Editing a minibinder against a Kyanoviridae DUF7294 protein

An aspartate stands out at this binding site, a negative charge in a loop otherwise rich in hydrophobic side chains. It belongs to the target, a DUF7294 domain-containing protein from Kyanoviridae, shown here as what may be a single domain. All structures and changes in binding below came from computation, not experiment.

Target sequence: MSTAQETVQGIVIDVCSKSFLLLSNQGSTKQVNCDTTEEFMNVLEVVTSNLEPDQIEYADIAIYEKTQH

Starting minibinder, 91 residues: MSNLFEYYIEILEKLRKELEKLLKKYKKKKNKKKVKFIKFLIKFLDKILDKLREVVKSPDAEYIDEKKFHEKIINNIKALEEIIKELKKDD

The two are predicted to dock like this:
Amino acid sequence: MSTAQETVQGIVIDVCSKSFLLLSNQGSTKQVNCDTTEEFMNVLEVVTSNLEPDQIEYADIAIYEKTQH
Amino acid sequence: MSNLFEYYIEILEKLRKELEKLLKKYKKKKNKKKVKFIKFLIKFLDKILDKLREVVKSPDAEYIDEKKFHEKIINNIKALEEIIKELKKDD
């Protein structure tokens, strides 16, 4: 039985904007924006430390995929 | 027509070589955080290269928006160049 706790289920990384979109198991989202490369590097280390590769997506790469269908 | 994608590939391969040099530099300095970050950047850059090489090999491939595709690649290149410049300044 699930609880009311929110956990990070996945992230979407945007290298160009130095930002992260955190996706919760309850459907909510949170965007973390970094201003500098150092900040991006530090946040990246923290947010990815406990995630599996299939929980990490790249906003930059997603646009390269084929359309739906 | 796909000449532009081959041009992007050439630029990205050059940036990859610069990242490899920086990786060696920060491994030598034992800066674990920057080593991890540079490995991430190389992995990210390799994913872009893989997609570009797929496009060059199959020019009929459908994608959402060609203009956005080019814009995103250019922005990725600019972002990587900026990051590399900052890493070169840091000891």

The binder's helix 2 laid F37, F40 and F44 across a hydrophobic surface that included target V15, F40, L44 and Y58. From helix 4, binder K72 paired with the loop aspartate, D60, and binder E82 with target K18. Each round edited the incumbent, the best design so far, and was judged against it.

1. A79L+E86D left predicted binding about the same. On helix 4, leucine packed against target V15, C16 and K18, where alanine had only grazed V15 and C16. The shorter acid at 86 kept the hydrogen bond to target T37. The extra packing brought no evident gain, and neither edit was kept.

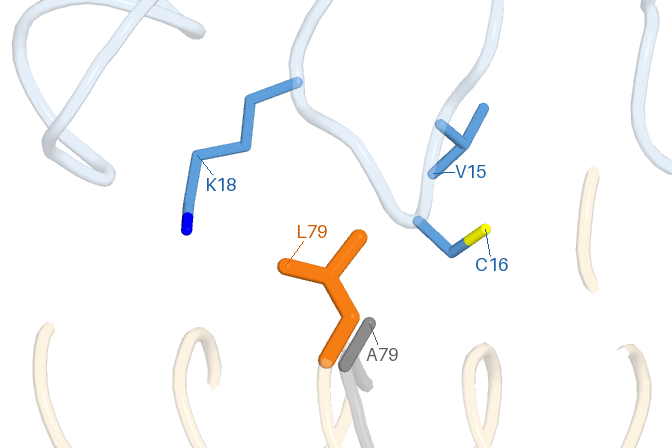
A79L beside target V15, C16 and K18, with the old side chain gray, the new one orange and target residues blue. Throughout, dashed lines are the polar contacts of just the one model drawn; some don't hold up in repeat predictions, and the text doesn't count them.

2. With K36L+I73L, predicted affinity held steady. The leucines settled against target E45 and A62, respectively, replacing side chains that had made little contact. Binder I48 lost its packing against target I61, however, so gains and losses may have cancelled. The incumbent stayed.

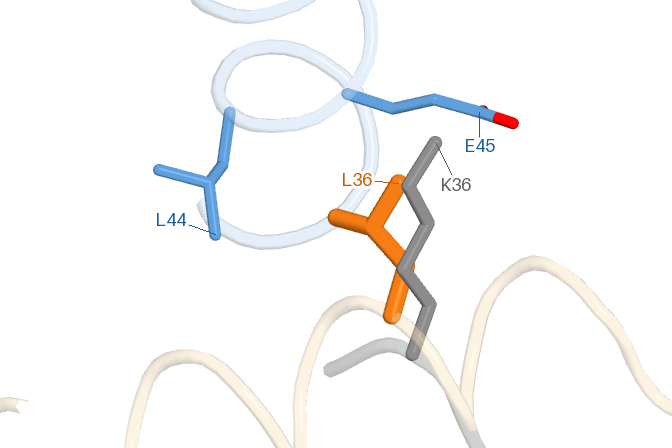
K36L near target L44 and E45.

3. K72R+I73V made no appreciable difference to predicted binding. Arginine preserved the positive charge and the salt bridge to target D60, while valine, like the isoleucine before it, only skimmed the target loop. These conservative helix 4 edits were set aside.

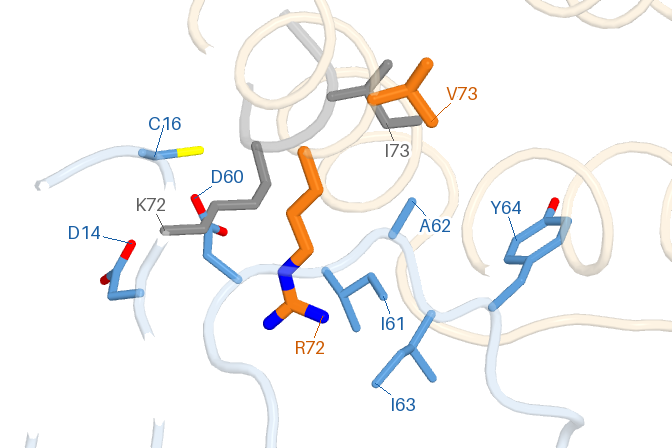
K72R+I73V with target D14, C16 and the loop from D60 to Y64.

4. F44Y+N76F was predicted to destabilize the complex severely. Tyrosine hydrogen-bonded to the backbone of target I13 and A59 but gave up packing against D60 and I61. At 76, phenylalanine met target V15, C16 and I61, where asparagine had met C16 and D60. The binder shifted, perhaps because both enlarged side chains competed for room around target V15.

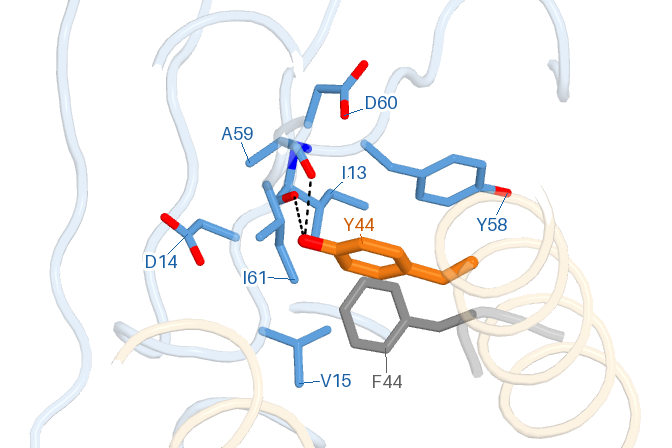
F44Y among target I13, V15, Y58, A59, D60 and I61.

5. Predicted affinity fell sharply with K33Y+F40L+F44A+I73L. The variant could not be placed reliably, so its contacts were unknown. Binder F40 and F44 had both covered target V15 and Y58, and removing those rings plausibly hollowed out the interface, although no edit was tested alone.

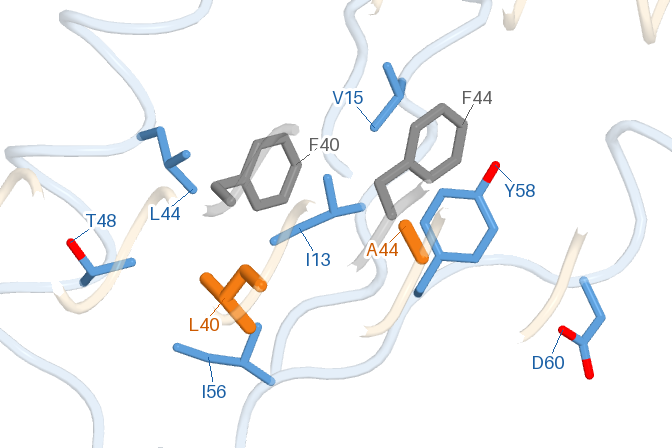
F40L+F44A with target I13, V15, L44, Y58 and D60.

6. E62Y+F69Y+E82W+E86V was predicted to diminish binding greatly. No dependable arrangement of the complex emerged. Tryptophan could not reproduce binder E82's salt bridge to target K18, nor valine E86's side-chain hydrogen bond to target T37, but the cause remained uncertain.

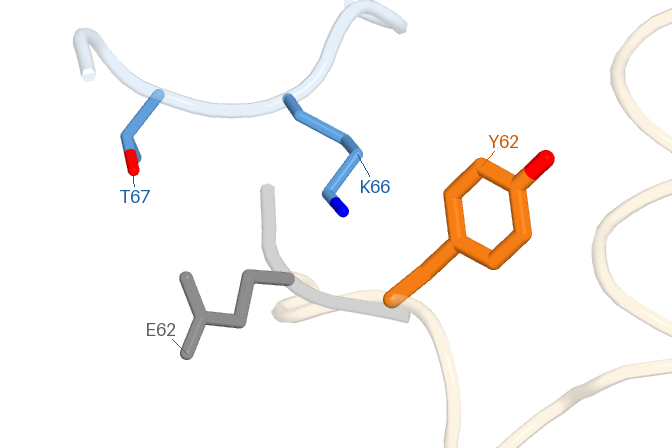
E62Y near target K66 and T67, with the variant laid onto the earlier design's pose.

7. After I64L+F69Q, predicted binding was essentially unchanged. Position 64, on helix 3, stayed at the fringe, and glutamine only brushed target Y64, against which phenylalanine had packed. The ring at 69 thus seemed dispensable here, and the incumbent remained.

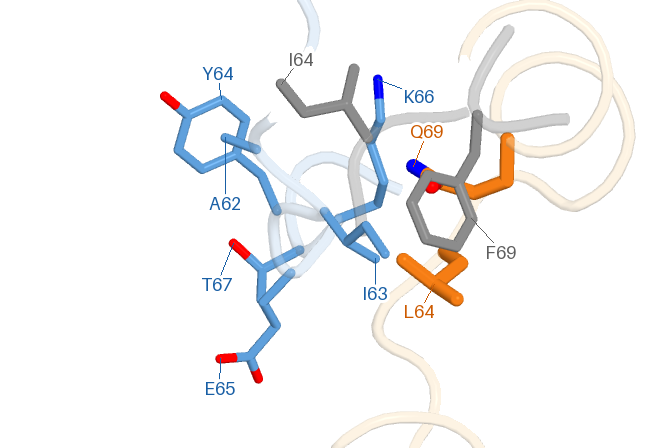
I64L+F69Q along the target stretch from A62 to T67.

8. F37M+K51E+I64T+N75S left predicted affinity level. In a shifted pose, methionine kept target M41 and L44 while trading T37 and F40 for E45, suggesting that a flexible hydrophobe could stand in for the ring. Binder E51 drew away from target I61, binder T64 stayed peripheral, and binder S75 rested on target C16. Nothing was carried forward.

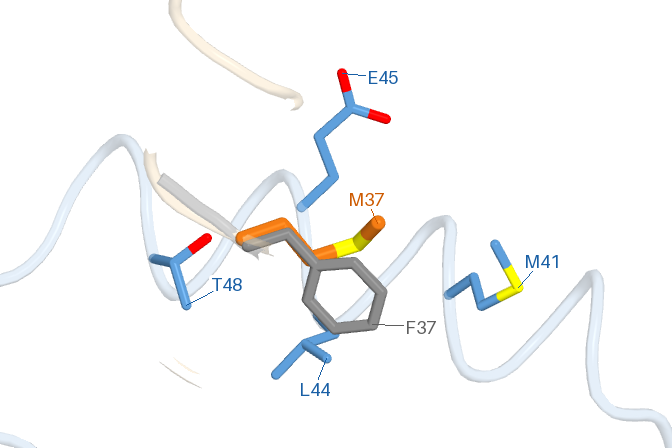
F37M by target M41, L44 and E45, with the old binder laid onto the new pose.

9. Predicted binding was far weaker with F37W+N75F. Binder F37 had nestled among target T37, F40, M41 and L44, whereas tryptophan retained only M41. Binder K33 also lost its hold on target M41 and N42, though F75 gained packing on target C16. Since methionine had been tolerated at 37, the larger, rigid indole may simply not have fitted.

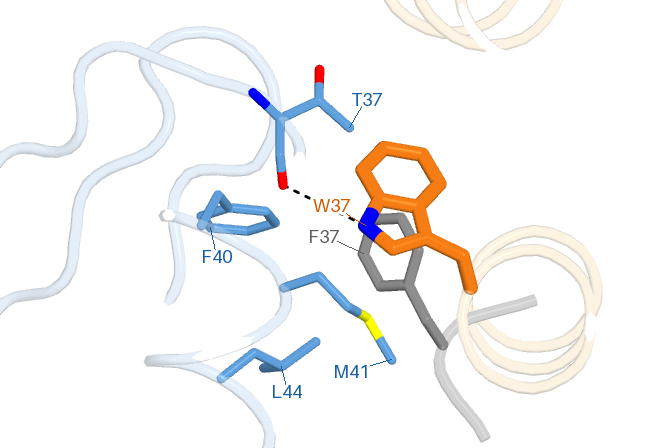
F37W with target T37, F40, M41 and L44.

10. F40I+Y63D+K72M+N76F was predicted to diminish binding. Isoleucine still reached target L44 and Y58 but lacked the ring's contacts with target I13, V15 and F40. Methionine gave up the salt bridge to target D60, F76 moved onto target V15, and binder D63 remained marginal. Reduced coverage of the hydrophobic patch was one likely contributor.

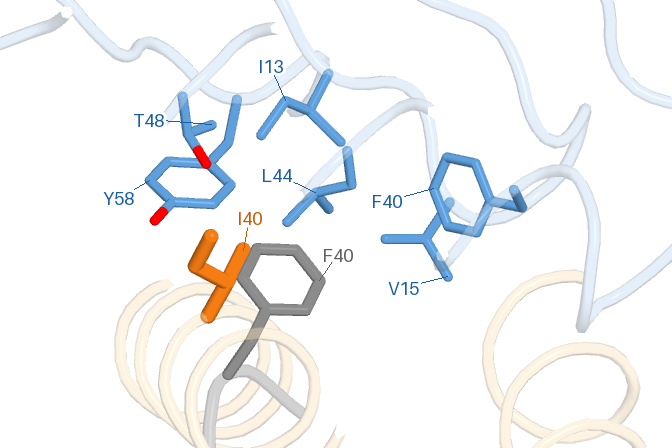
F40I facing target I13, V15, F40, L44 and Y58.

11. K33R+N75D had little effect on predicted affinity. Arginine retained the lysine's contacts with target M41 and N42 and added a salt bridge to E45, while position 75 still only grazed target C16. Salt bridges at a rim compete with water, which may explain the lack of benefit. The incumbent stood.

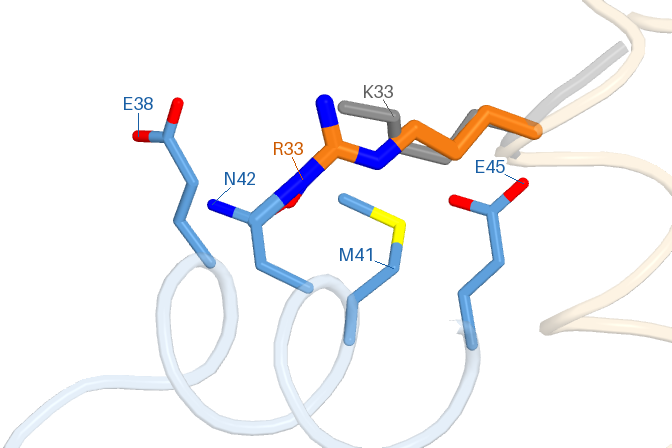
K33R near target E38, M41, N42 and E45.

12. Predicted affinity fell with Y63Q+I64Y+K72L+A79P. On helix 3, Q63 made no lasting contact and the new tyrosine leaned on target Y64. On helix 4, leucine could not pair with target D60, and E82 lost its salt bridge to target K18. Proline at 79 touched target C16 but may have distorted the binder's helix.

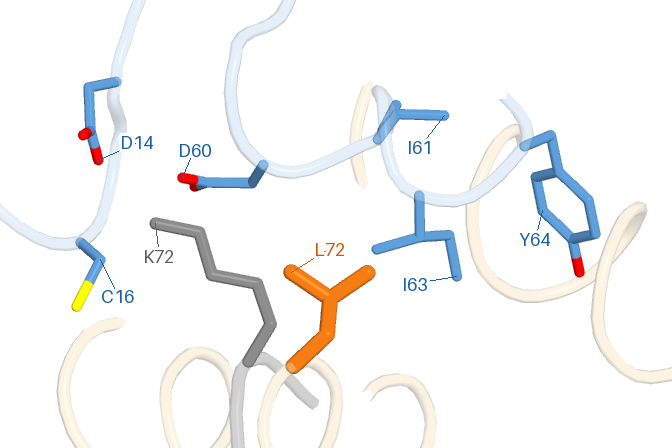
K72L beside target C16, D60, I61 and I63.

13. K33L+I48V+E62V+K72E left predicted binding much as it was. The charge reversal at 72 exchanged the salt bridge to target D60 for a hydrogen bond to the backbone of target A62. Binder L33 lay against target M41 and E45, V48 kept target I61, and V62 reached target I63. The bridge therefore appeared replaceable in this setting, but the variant was not adopted.

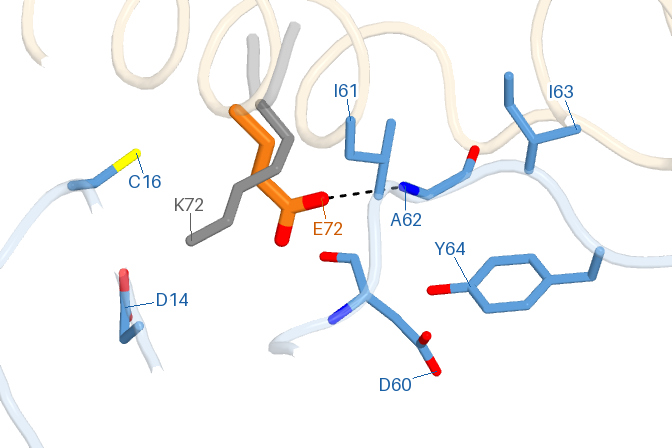
K72E with target D60, I61, A62 and I63.

14. I48R+I83V was predicted to destabilize the complex greatly. Arginine kept target I61 and added bonds to D60 and the A59 backbone, while valine still touched target T37. Yet the binder moved, pulling its F44 off target Y58 and D60 and its K47 off target I61. The new polar contacts may have come at the expense of better packing.

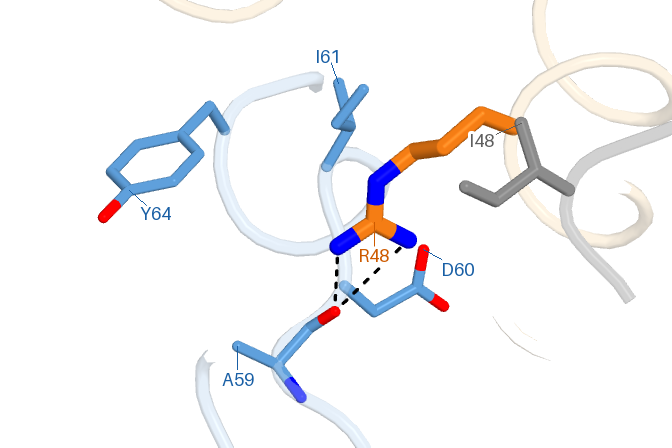
I48R near target A59, D60, I61 and Y64.

15. With K68G+E86W, predicted binding became much weaker. Tryptophan replaced the hydrogen bond to target T37 with packing on E38 and M41, and glycine lost a faint contact with target I63. The pose changed, separating binder K33 from target M41 and N42, and binder F37 from target T37. Bulk at 86 or a loosened helix 4 could have been responsible.

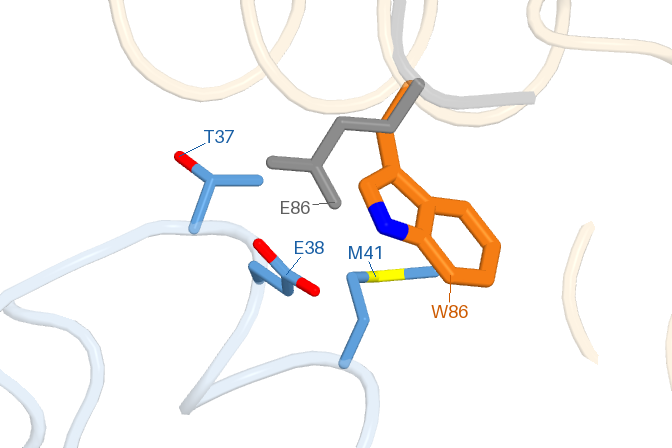
E86W by target T37, E38 and M41, with the old binder laid onto the new pose.

16. K43D+F44Y+Y63G+N76K scarcely moved predicted affinity, and the incumbent stayed. Binder D43 gained a hydrogen bond to target Y58, K76 gained a salt bridge to target D60, and G63 remained peripheral. Tyrosine at 44 preserved packing on target V15, Y58 and I61. Its tolerance here suggested that round 4 had suffered from N76F or from the pairing.

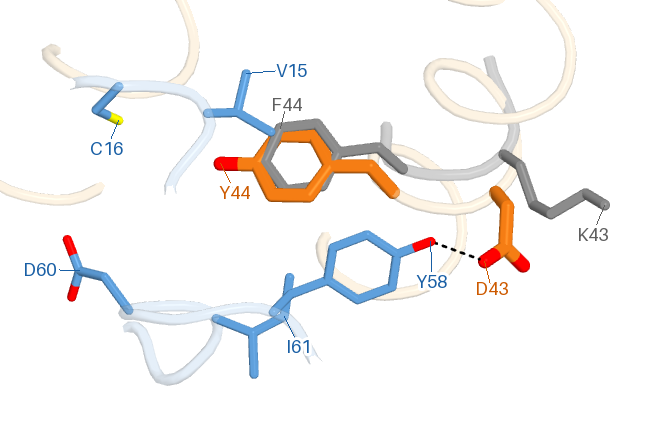
K43D+F44Y with target V15, Y58, D60 and I61.

17. K51G+D65Q was predicted to boost binding. The lysine on helix 2 had packed against target I61 and Y64, whereas glycine hardly reached Y64. The binder resettled, bringing its E54 and V55 onto target Y64 and its F69 onto target A62, although E86 lost its hydrogen bond to target T37. Removing the long side chain may have made room for the loop. Position 65 had no stable contact before or after, but an indirect effect could not be excluded. This variant became the incumbent.

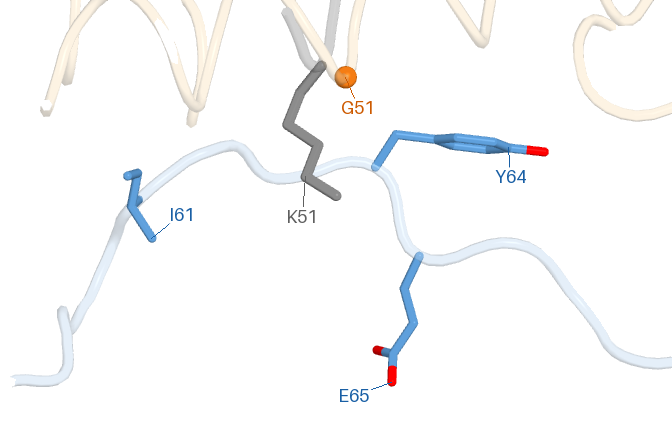
K51G beside target I61, Y64 and E65.

18. Predicted affinity rose with K33L+F44Y+N75R+I83M. Where isoleucine at 83 had touched only target T37, the longer, flexible methionine also reached target V15, K18 and F40. Arginine at 75 replaced a glancing contact with target C16 by a salt bridge to D60. Binder L33 and Y44 kept their predecessors' packing, though leucine gave up the hydrogen bond to target N42. The new helix 4 contacts offered the likeliest explanation, but none was isolated. All four edits were kept.

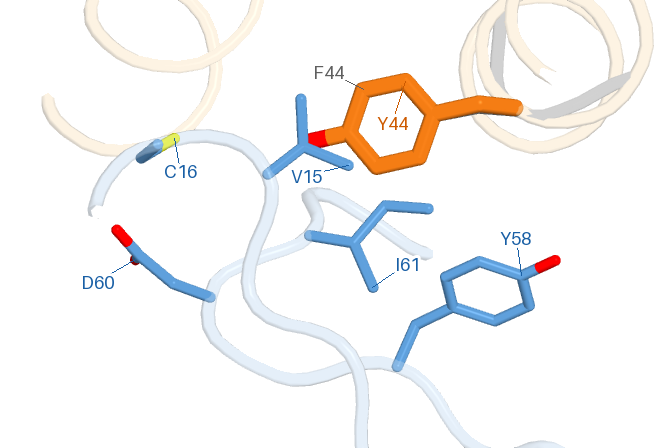
F44Y among target V15, C16, Y58, D60 and I61.

The best design came from round 18 and carried K33L+F44Y+K51G+D65Q+N75R+I83M. Its predicted binding was far stronger than the starting design's, and its interface was modelled with confidence.

Final sequence: MSNLFEYYIEILEKLRKELEKLLKKYKKKKNKLKVKFIKFLIKYLDKILDGLREVVKSPDAEYIQEKKFHEKIIRNIKALEEMIKELKKDD

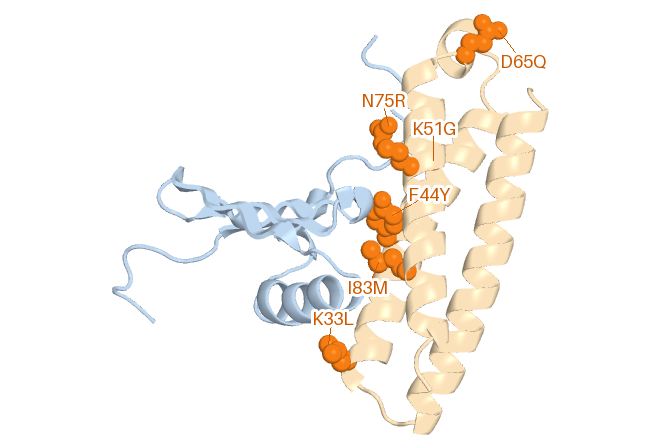
The whole final complex, with the target pale blue, the binder pale orange and side chains that differ from the start as orange spheres.

For this target, the predictions favored a hydrophobic ridge on binder helix 2: phenylalanine or methionine at 37 against target M41 and L44, phenylalanine at 40 across the central patch, and phenylalanine or tyrosine at 44 over target V15, Y58 and I61. Glycine at 51 accompanied new packing around target Y64. On helix 4, they favored a long, flexible hydrophobe at 83, an acid at 82 facing target K18, and arginine at 75 facing target D60. Most of these preferences were inferred from combined edits.

The predictions argued against combinations that shrank binder positions 40 and 44, or that placed tryptophan at 37 or 86, phenylalanine at 76, arginine at 48 or proline within helix 4. Extra salt bridges did not reliably raise predicted affinity, and the favored designs added contacts while keeping the ridge seated on the target.